The binder covers an acid-rich helical face of a bacterial RelE/ParE family toxin, part of a type II toxin-antitoxin system, along with the neighboring N-terminal strand. No binder here has been made or assayed; all structures and binding effects are computed.

Target sequence: MMASNLIWEEEAIDDRADYFEWLYQQNPKAAEDADQYIEDTVDLLIENPFLGKDSEIVSGVRVLIIKGLSLNVYYQEGHGTVKVLRVLHQSRNIAKLI

Starting binder: NLEELAKKIKELREILRRLQEEIEELNEQIKEAKEILKRDGGNKEAREELKELKEELKEVKEEARALIRELFFVMMEERQEKRREAERRQ

Modelled complex:
Amino acid sequence: MMASNLIWEEEAIDDRADYFEWLYQQNPKAAEDADQYIEDTVDLLIENPFLGKDSEIVSGVRVLIIKGLSLNVYYQEGHGTVKVLRVLHQSRNIAKLI
Amino acid sequence: NLEELAKKIKELREILRRLQEEIEELNEQIKEAKEILKRDGGNKEAREELKELKEELKEVKEEARALIRELFFVMMEERQEKRREAERRQ
Repeated sequence: MMASNLIWEEEAIDDRADYFEWLYQQNPKAAEDADQYIEDTVDLLIENPFLGKDSEIVSGVRVLIIKGLSLNVYYQEGHGTVKVLRVLHQSRNIAKLI
Repeated sequence: NLEELAKKIKELREILRRLQEEIEELNEQIKEAKEILKRDGGNKEAREELKELKEELKEVKEEARALIRELFFVMMEERQEKRREAERRQ
């Protein structure tokens, strides 16, 4: 089942900004490359919305793991649209943040 | 100043929202062109339209990426200014 659209919720973009700022202070090029990688990896969800796994904690929310960056992308799919909710470090307690 | 930075962030978020809507519309048009080609692979008009839509999509995505980068830097500046203002009030 393919989605036709992908939307970044404002909070998910803010999460990207937080990660970008943190990495930028250490290595600006790495920050640029990482955010590009996040976006490219999340774009895979258009062709395959079930690429991520069931979060098991929040109903209707799936998680796409980006192991190289230690990030979890939380998203929902409905009516042909993938909605990216959050982009959080794997150590974060998602139940408190969604 | 903080007011100007907040206004710029709001403007960039609005532009980004519009670009995301544009990407959504292009993706839908691409889907339609692909469906035509699935039924009629010899449809030259649909094939040319698909090529043009993909080029436009690439351009809009590049614009959105540049905008997101600008948004990130303005947000970083706002956070720094908020820290300076809080320190001055102490």

The binder has two helices. Helix 1 reaches the target's N5, I7, W8, E10, I13 and D14. Helix 2 lays F72, F73 and M76 around target F20, flanked by arginines that pair with target carboxylates. Substitutions always refer to the binder and are made in the working design, the best so far.

## Design 1: positions 65 and 76

R65K+M76Y shifts predicted binding very unfavorably. Binder R65 forms salt bridges with target E39 and D40 and hydrogen-bonds to Q36, whereas lysine, with fewer donors, only rests against E39. At 76, tyrosine trades methionine's contacts with target F20 and Y24 for Q25. Either loss could be responsible.

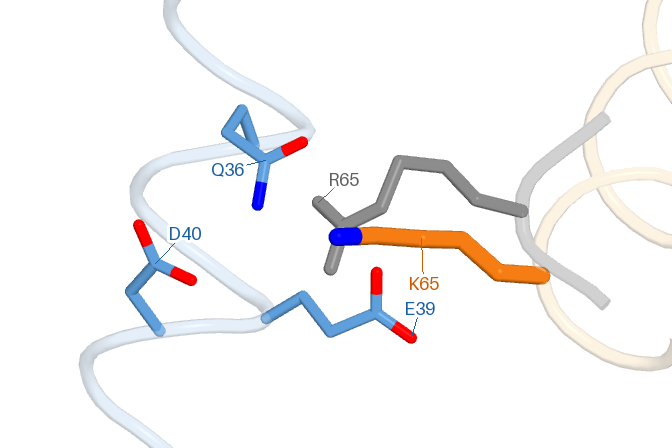
R65K near target Q36, E39 and D40, with the old side chain gray, the new one orange and target residues blue. Dashes in these pictures mark polar contacts in a single prediction; a bond that most other predictions lack is treated as absent in the text.

## Design 2: positions 65 and 76

The R65E+M76R variant shows reduced binding in the prediction. Glutamate at 65 replaces salt bridges with a like charge beside target E39. Arginine at 76 pairs with target E21 but leaves F20, and binder R13 loses target E10. The new ion pair apparently cannot offset these losses.

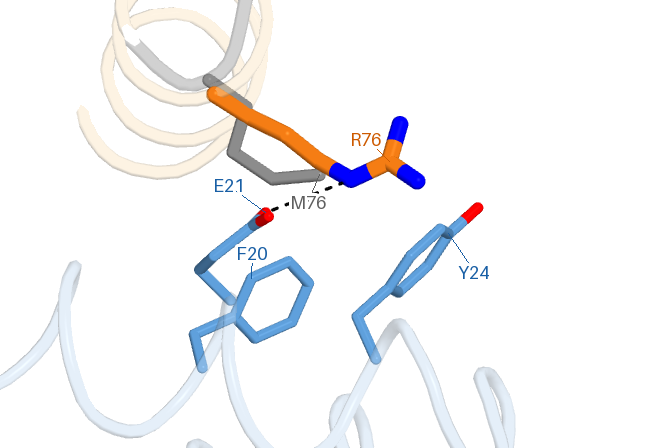
M76R with target F20, E21 and Y24.

## Design 3: positions 71 and 79

The complex bearing L71I+R79K is likely about as tight as the working one. Lysine preserves both of arginine's salt bridges, to target D18 and E21, and binder L71 only grazes target I13, so isoleucine has little to lose. The starting binder remains the working design.

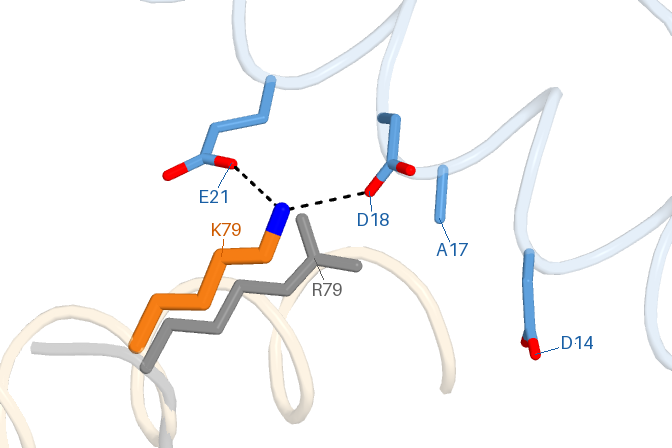
R79K with target D14, A17, D18 and E21.

## Design 4: positions 69 and 73

R69L+F73K gives a better predicted binder. Leucine gives up salt bridges to target E32 and D35 but still lies against F20 and E32. Lysine at 73 takes over the E32 pairing, keeping F20 and releasing Y24. Binder R65 now engages target D35 and the E32 backbone, though near the positive R16, while binder Q20 loses its hydrogen bond to target W8.

The nonpolar and charged side chains have in effect swapped places, which may suit the aromatic ring and its acidic neighbor better. Both substitutions enter the working design.

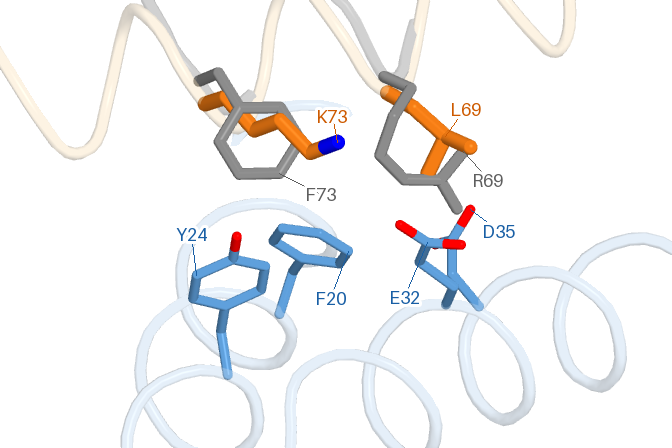
R69L+F73K with target F20, Y24, E32 and D35.

## Design 5: positions 13 and 76

R13Y+M76L is expected to weaken binding sharply. Tyrosine lies against target E10 and I13 but cannot replace arginine's salt bridge to D14. Leucine touches the same target residues as methionine, F20, E21 and Y24. The lost charge is the visible suspect, although leucine's branched shape may also fit less well.

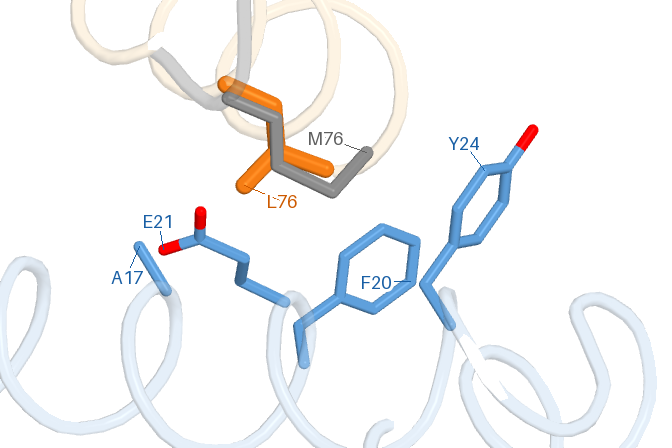
M76L with target A17, F20, E21 and Y24.

## Design 6: positions 24 and 72

E24Q+F72L, placed in the working design, shifts modelled binding unfavorably. Glutamine adds a hydrogen bond to target N5, and leucine keeps all of phenylalanine's neighbors: target R16, A17, F20 and D35. Binder M75 gains contacts, while R79 loses its salt bridge to target E21. The smaller leucine may fill its site less completely.

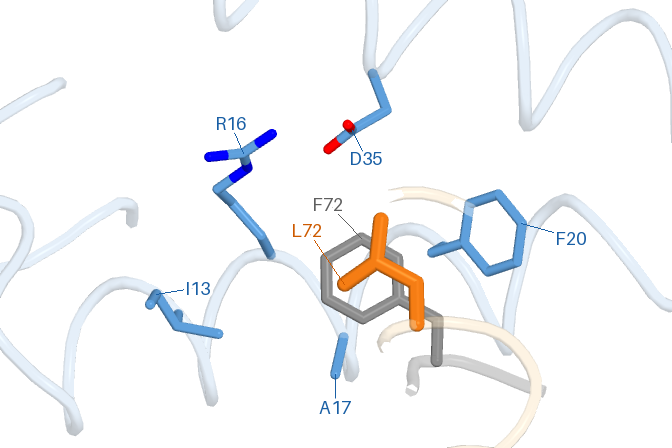
F72L with target I13, R16, A17, F20 and D35.

## Design 7: positions 27 and 75

The N27Y+M75R variant shows essentially unchanged predicted binding. Tyrosine exchanges a hydrogen bond to target N5 for contact with I46. Arginine stays on target A17 and adds salt bridges to D14, D18 and E21. Exposed ion pairs compete with water, which may explain why they bring no net gain. Neither substitution is kept.

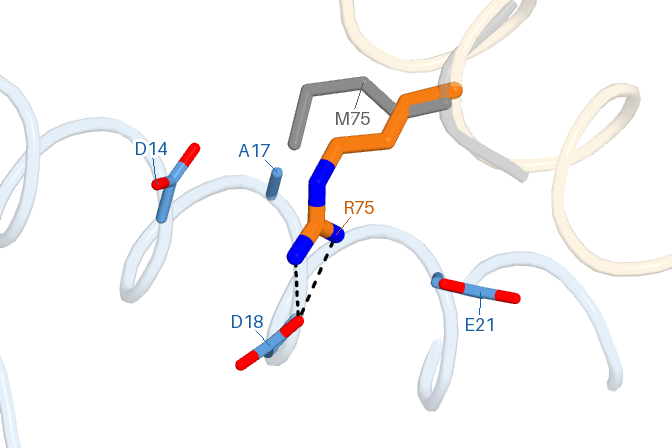
M75R with target D14, A17, D18 and E21.

## Design 8: positions 65 and 79

The complex bearing R65T+R79W is likely much looser. Two arginines that pair with separate acidic patches are gone, and the binder adopts another pose. Threonine at 65 now meets target E21 and Q25, and tryptophan at 79 meets E39. The original polar contacts may help set the helix's orientation.

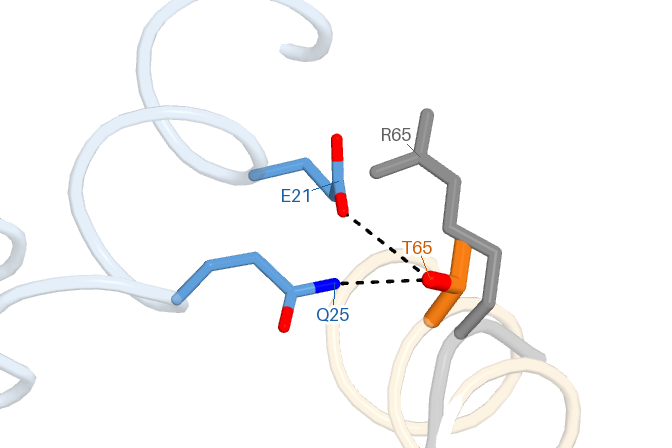
R65T with target E21 and Q25, the old binder laid onto the new pose.

## Design 9: positions 79 and 83

R79M+R83L gives a far worse predicted binder. In helix 2, R79 pairs with target D18 and E21, and R83 also pairs with E21. Methionine merely touches E21, and leucine makes no lasting contact. Leaving these carboxylates without polar partners probably accounts for the drop.

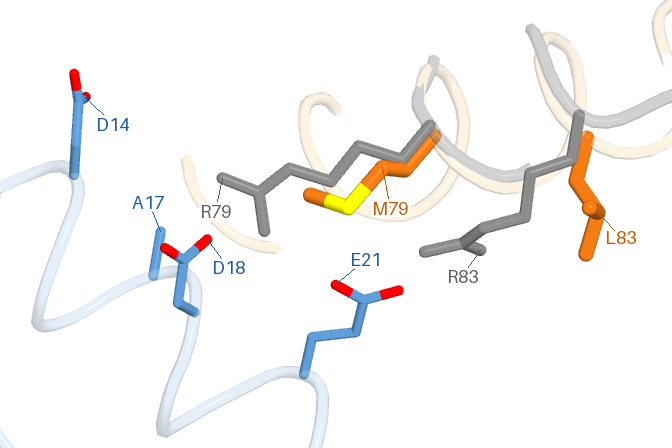
R79M+R83L with target D14, A17, D18 and E21.

## Design 10: positions 24 and 72

E24D+F72V is expected to weaken binding greatly. No reliable pose emerges, so new contacts cannot be assigned. Valine is much smaller than phenylalanine and less favorable in a helix, and may leave the site beside target A17 and F20 underfilled. Shortening binder E24, which rests on target N5, could also contribute.

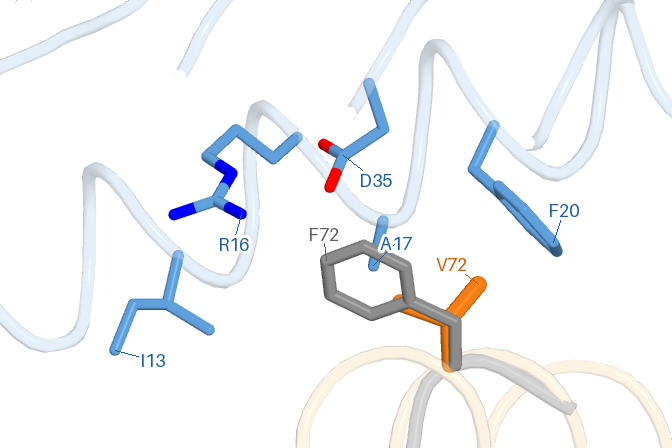
F72V laid onto the earlier design's pose, with target I13, R16, A17, F20 and D35.

## Design 11: positions 24 and 79

E24G+R79H shifts predicted binding favorably. Glycine only brushes target S4 and N5, where glutamate lay against N5. Histidine replaces arginine's two salt bridges with a hydrogen bond and close contact to target E21. Removing an acid near an acidic target may help, as may histidine's compact fit, but the contacts do not settle the cause. This becomes the working design.

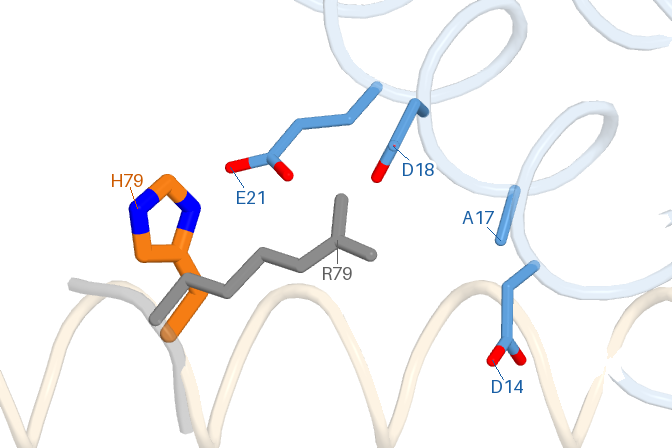
R79H with target D14, A17, D18 and E21.

## Design 12: positions 45 and 72

The E45G+F72Y variant shows little change in computed binding. Position 45 makes no consistent target contact either way. Tyrosine retains the ring's contacts, and its hydroxyl adds hydrogen bonds to target R16 and D35. Binder K34 and R65 lose salt bridges to target E47 and E39, respectively, perhaps cancelling any gain. The pair is not kept.

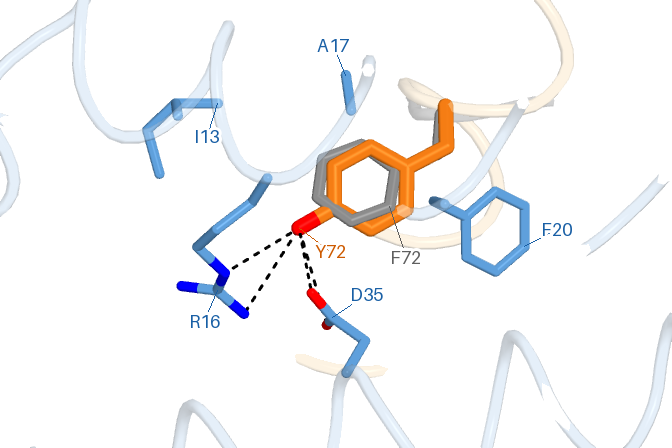
F72Y with target I13, R16, A17, F20 and D35.

## Design 13: positions 72 and 73

The complex bearing F72Y+K73F is likely no different in strength from the working one. Tyrosine makes the same hydrogen bonds as before, and the same two salt bridges disappear. Phenylalanine at 73 drops the pairing with target E32 but covers Y24 as well as F20, plausibly an even trade. The working design stands.

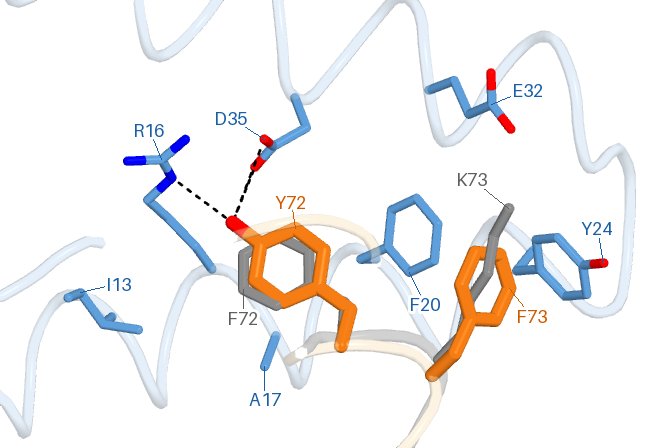
F72Y+K73F with target I13, R16, A17, F20, Y24, E32 and D35.

## Design 14: positions 28 and 31

E28Q+K31F brings no appreciable change in predicted binding. Both helix 1 positions face the target's N-terminus. Glutamine leaves target S4 and skims A3, while phenylalanine spreads over M1, M2 and A3, a region lysine scarcely reaches. Chain ends are often mobile, so covering this one may be worth little. Neither substitution is retained.

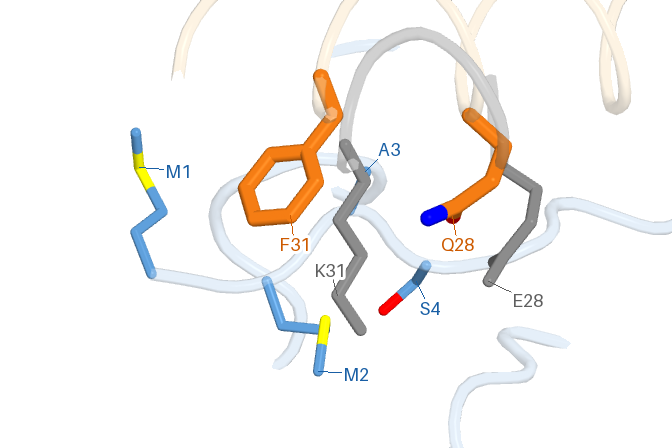
E28Q+K31F with target M1, M2, A3 and S4.

## Design 15: positions 27 and 72

N27Q+F72L is expected to weaken binding severely. Position 27 stays at the fringe, near target S4 and I46. Leucine at 72 loses target D35, and binder R13 and K34 lose their pairings with target E10 and E47. Together with designs 6 and 10, this suggests that a smaller aliphatic side chain replaces the ring poorly.

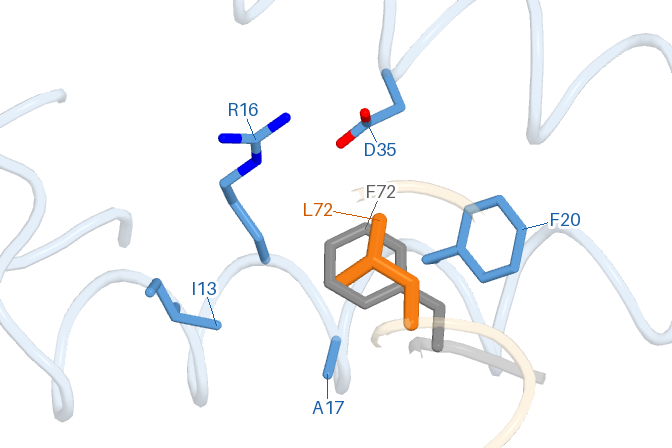
F72L with target I13, R16, A17, F20 and D35.

## Design 16: positions 13 and 69

R13Q+L69W shifts modelled binding very unfavorably, and the pose changes. Glutamine cannot form arginine's salt bridges with target E10 and D14, and turns up at E32. Tryptophan leaves leucine's site on target F20 and E32 for A17 and E21. Lost charge, excess bulk or both may displace the binder.

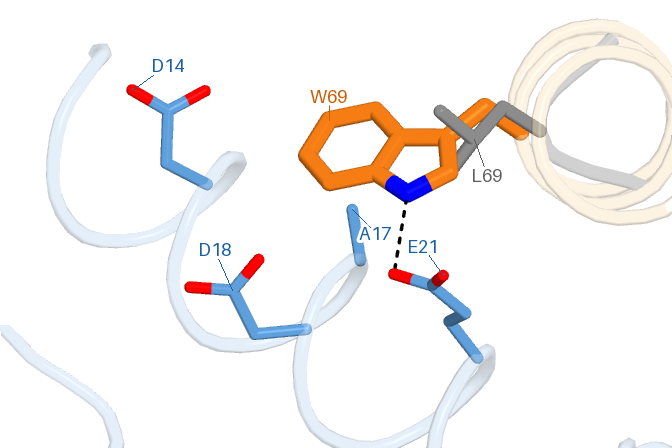
L69W with target D14, A17, D18 and E21, the old binder laid onto the new pose.

## Design 17: positions 27 and 73

The N27R+K73F variant shows about the same predicted binding. Arginine reaches beyond asparagine to pair with target D43 and lie against I46, while binder K34 loses target E47. Phenylalanine again trades target E32 for Y24, suggesting that position 73 accepts either chemistry. The working design is unchanged.

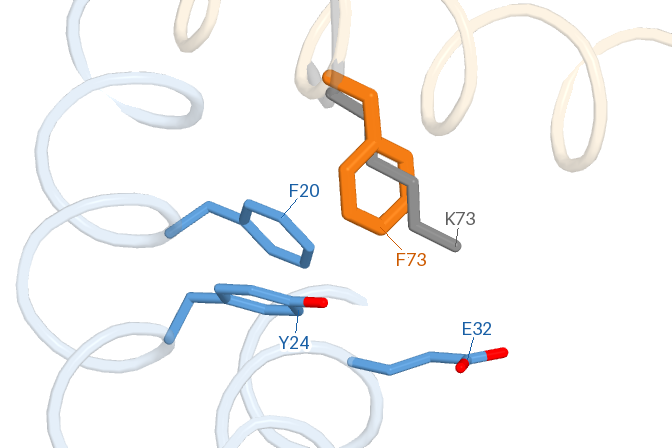
K73F with target F20, Y24 and E32.

## What the target wants

The best overall is design 11, which carries E24G+R69L+F73K+R79H and is predicted to bind better than the starting binder, with a confidently modelled interface.

Final binder: NLEELAKKIKELREILRRLQEEIGELNEQIKEAKEILKRDGGNKEAREELKELKEELKEVKEEARALILELFKVMMEEHQEKRREAERRQ

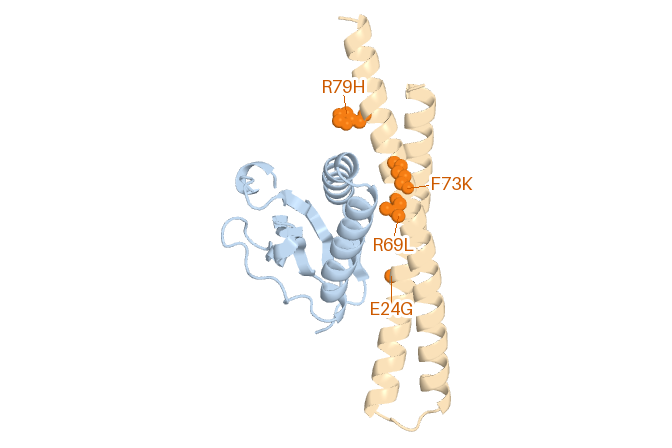
The whole final complex, target pale blue and binder pale orange, with side chains that differ from the start as orange spheres.

Because substitutions come in pairs, the preferences at single positions are inferences. The predictions favor a nonpolar center on helix 2: phenylalanine or tyrosine at 72 against target R16, A17, F20 and D35, leucine at 69 on F20, and methionine at 76 on Y24. Position 73 can hold lysine for target E32 or phenylalanine for Y24.

Around this center, they favor partners for the target's acids: arginine at 13 for E10 and D14, arginine at 65 for D35 and E39, and histidine, arginine or lysine at 79 for E21. Glycine is compatible at 24, while added contacts from 27, 31 and 75 bring no evident benefit. The changes to avoid, on these predictions, are shrinking the ring at 72, putting a bulky ring at 69, replacing R13, R65 or M76, and making the region around 79 and 83 nonpolar.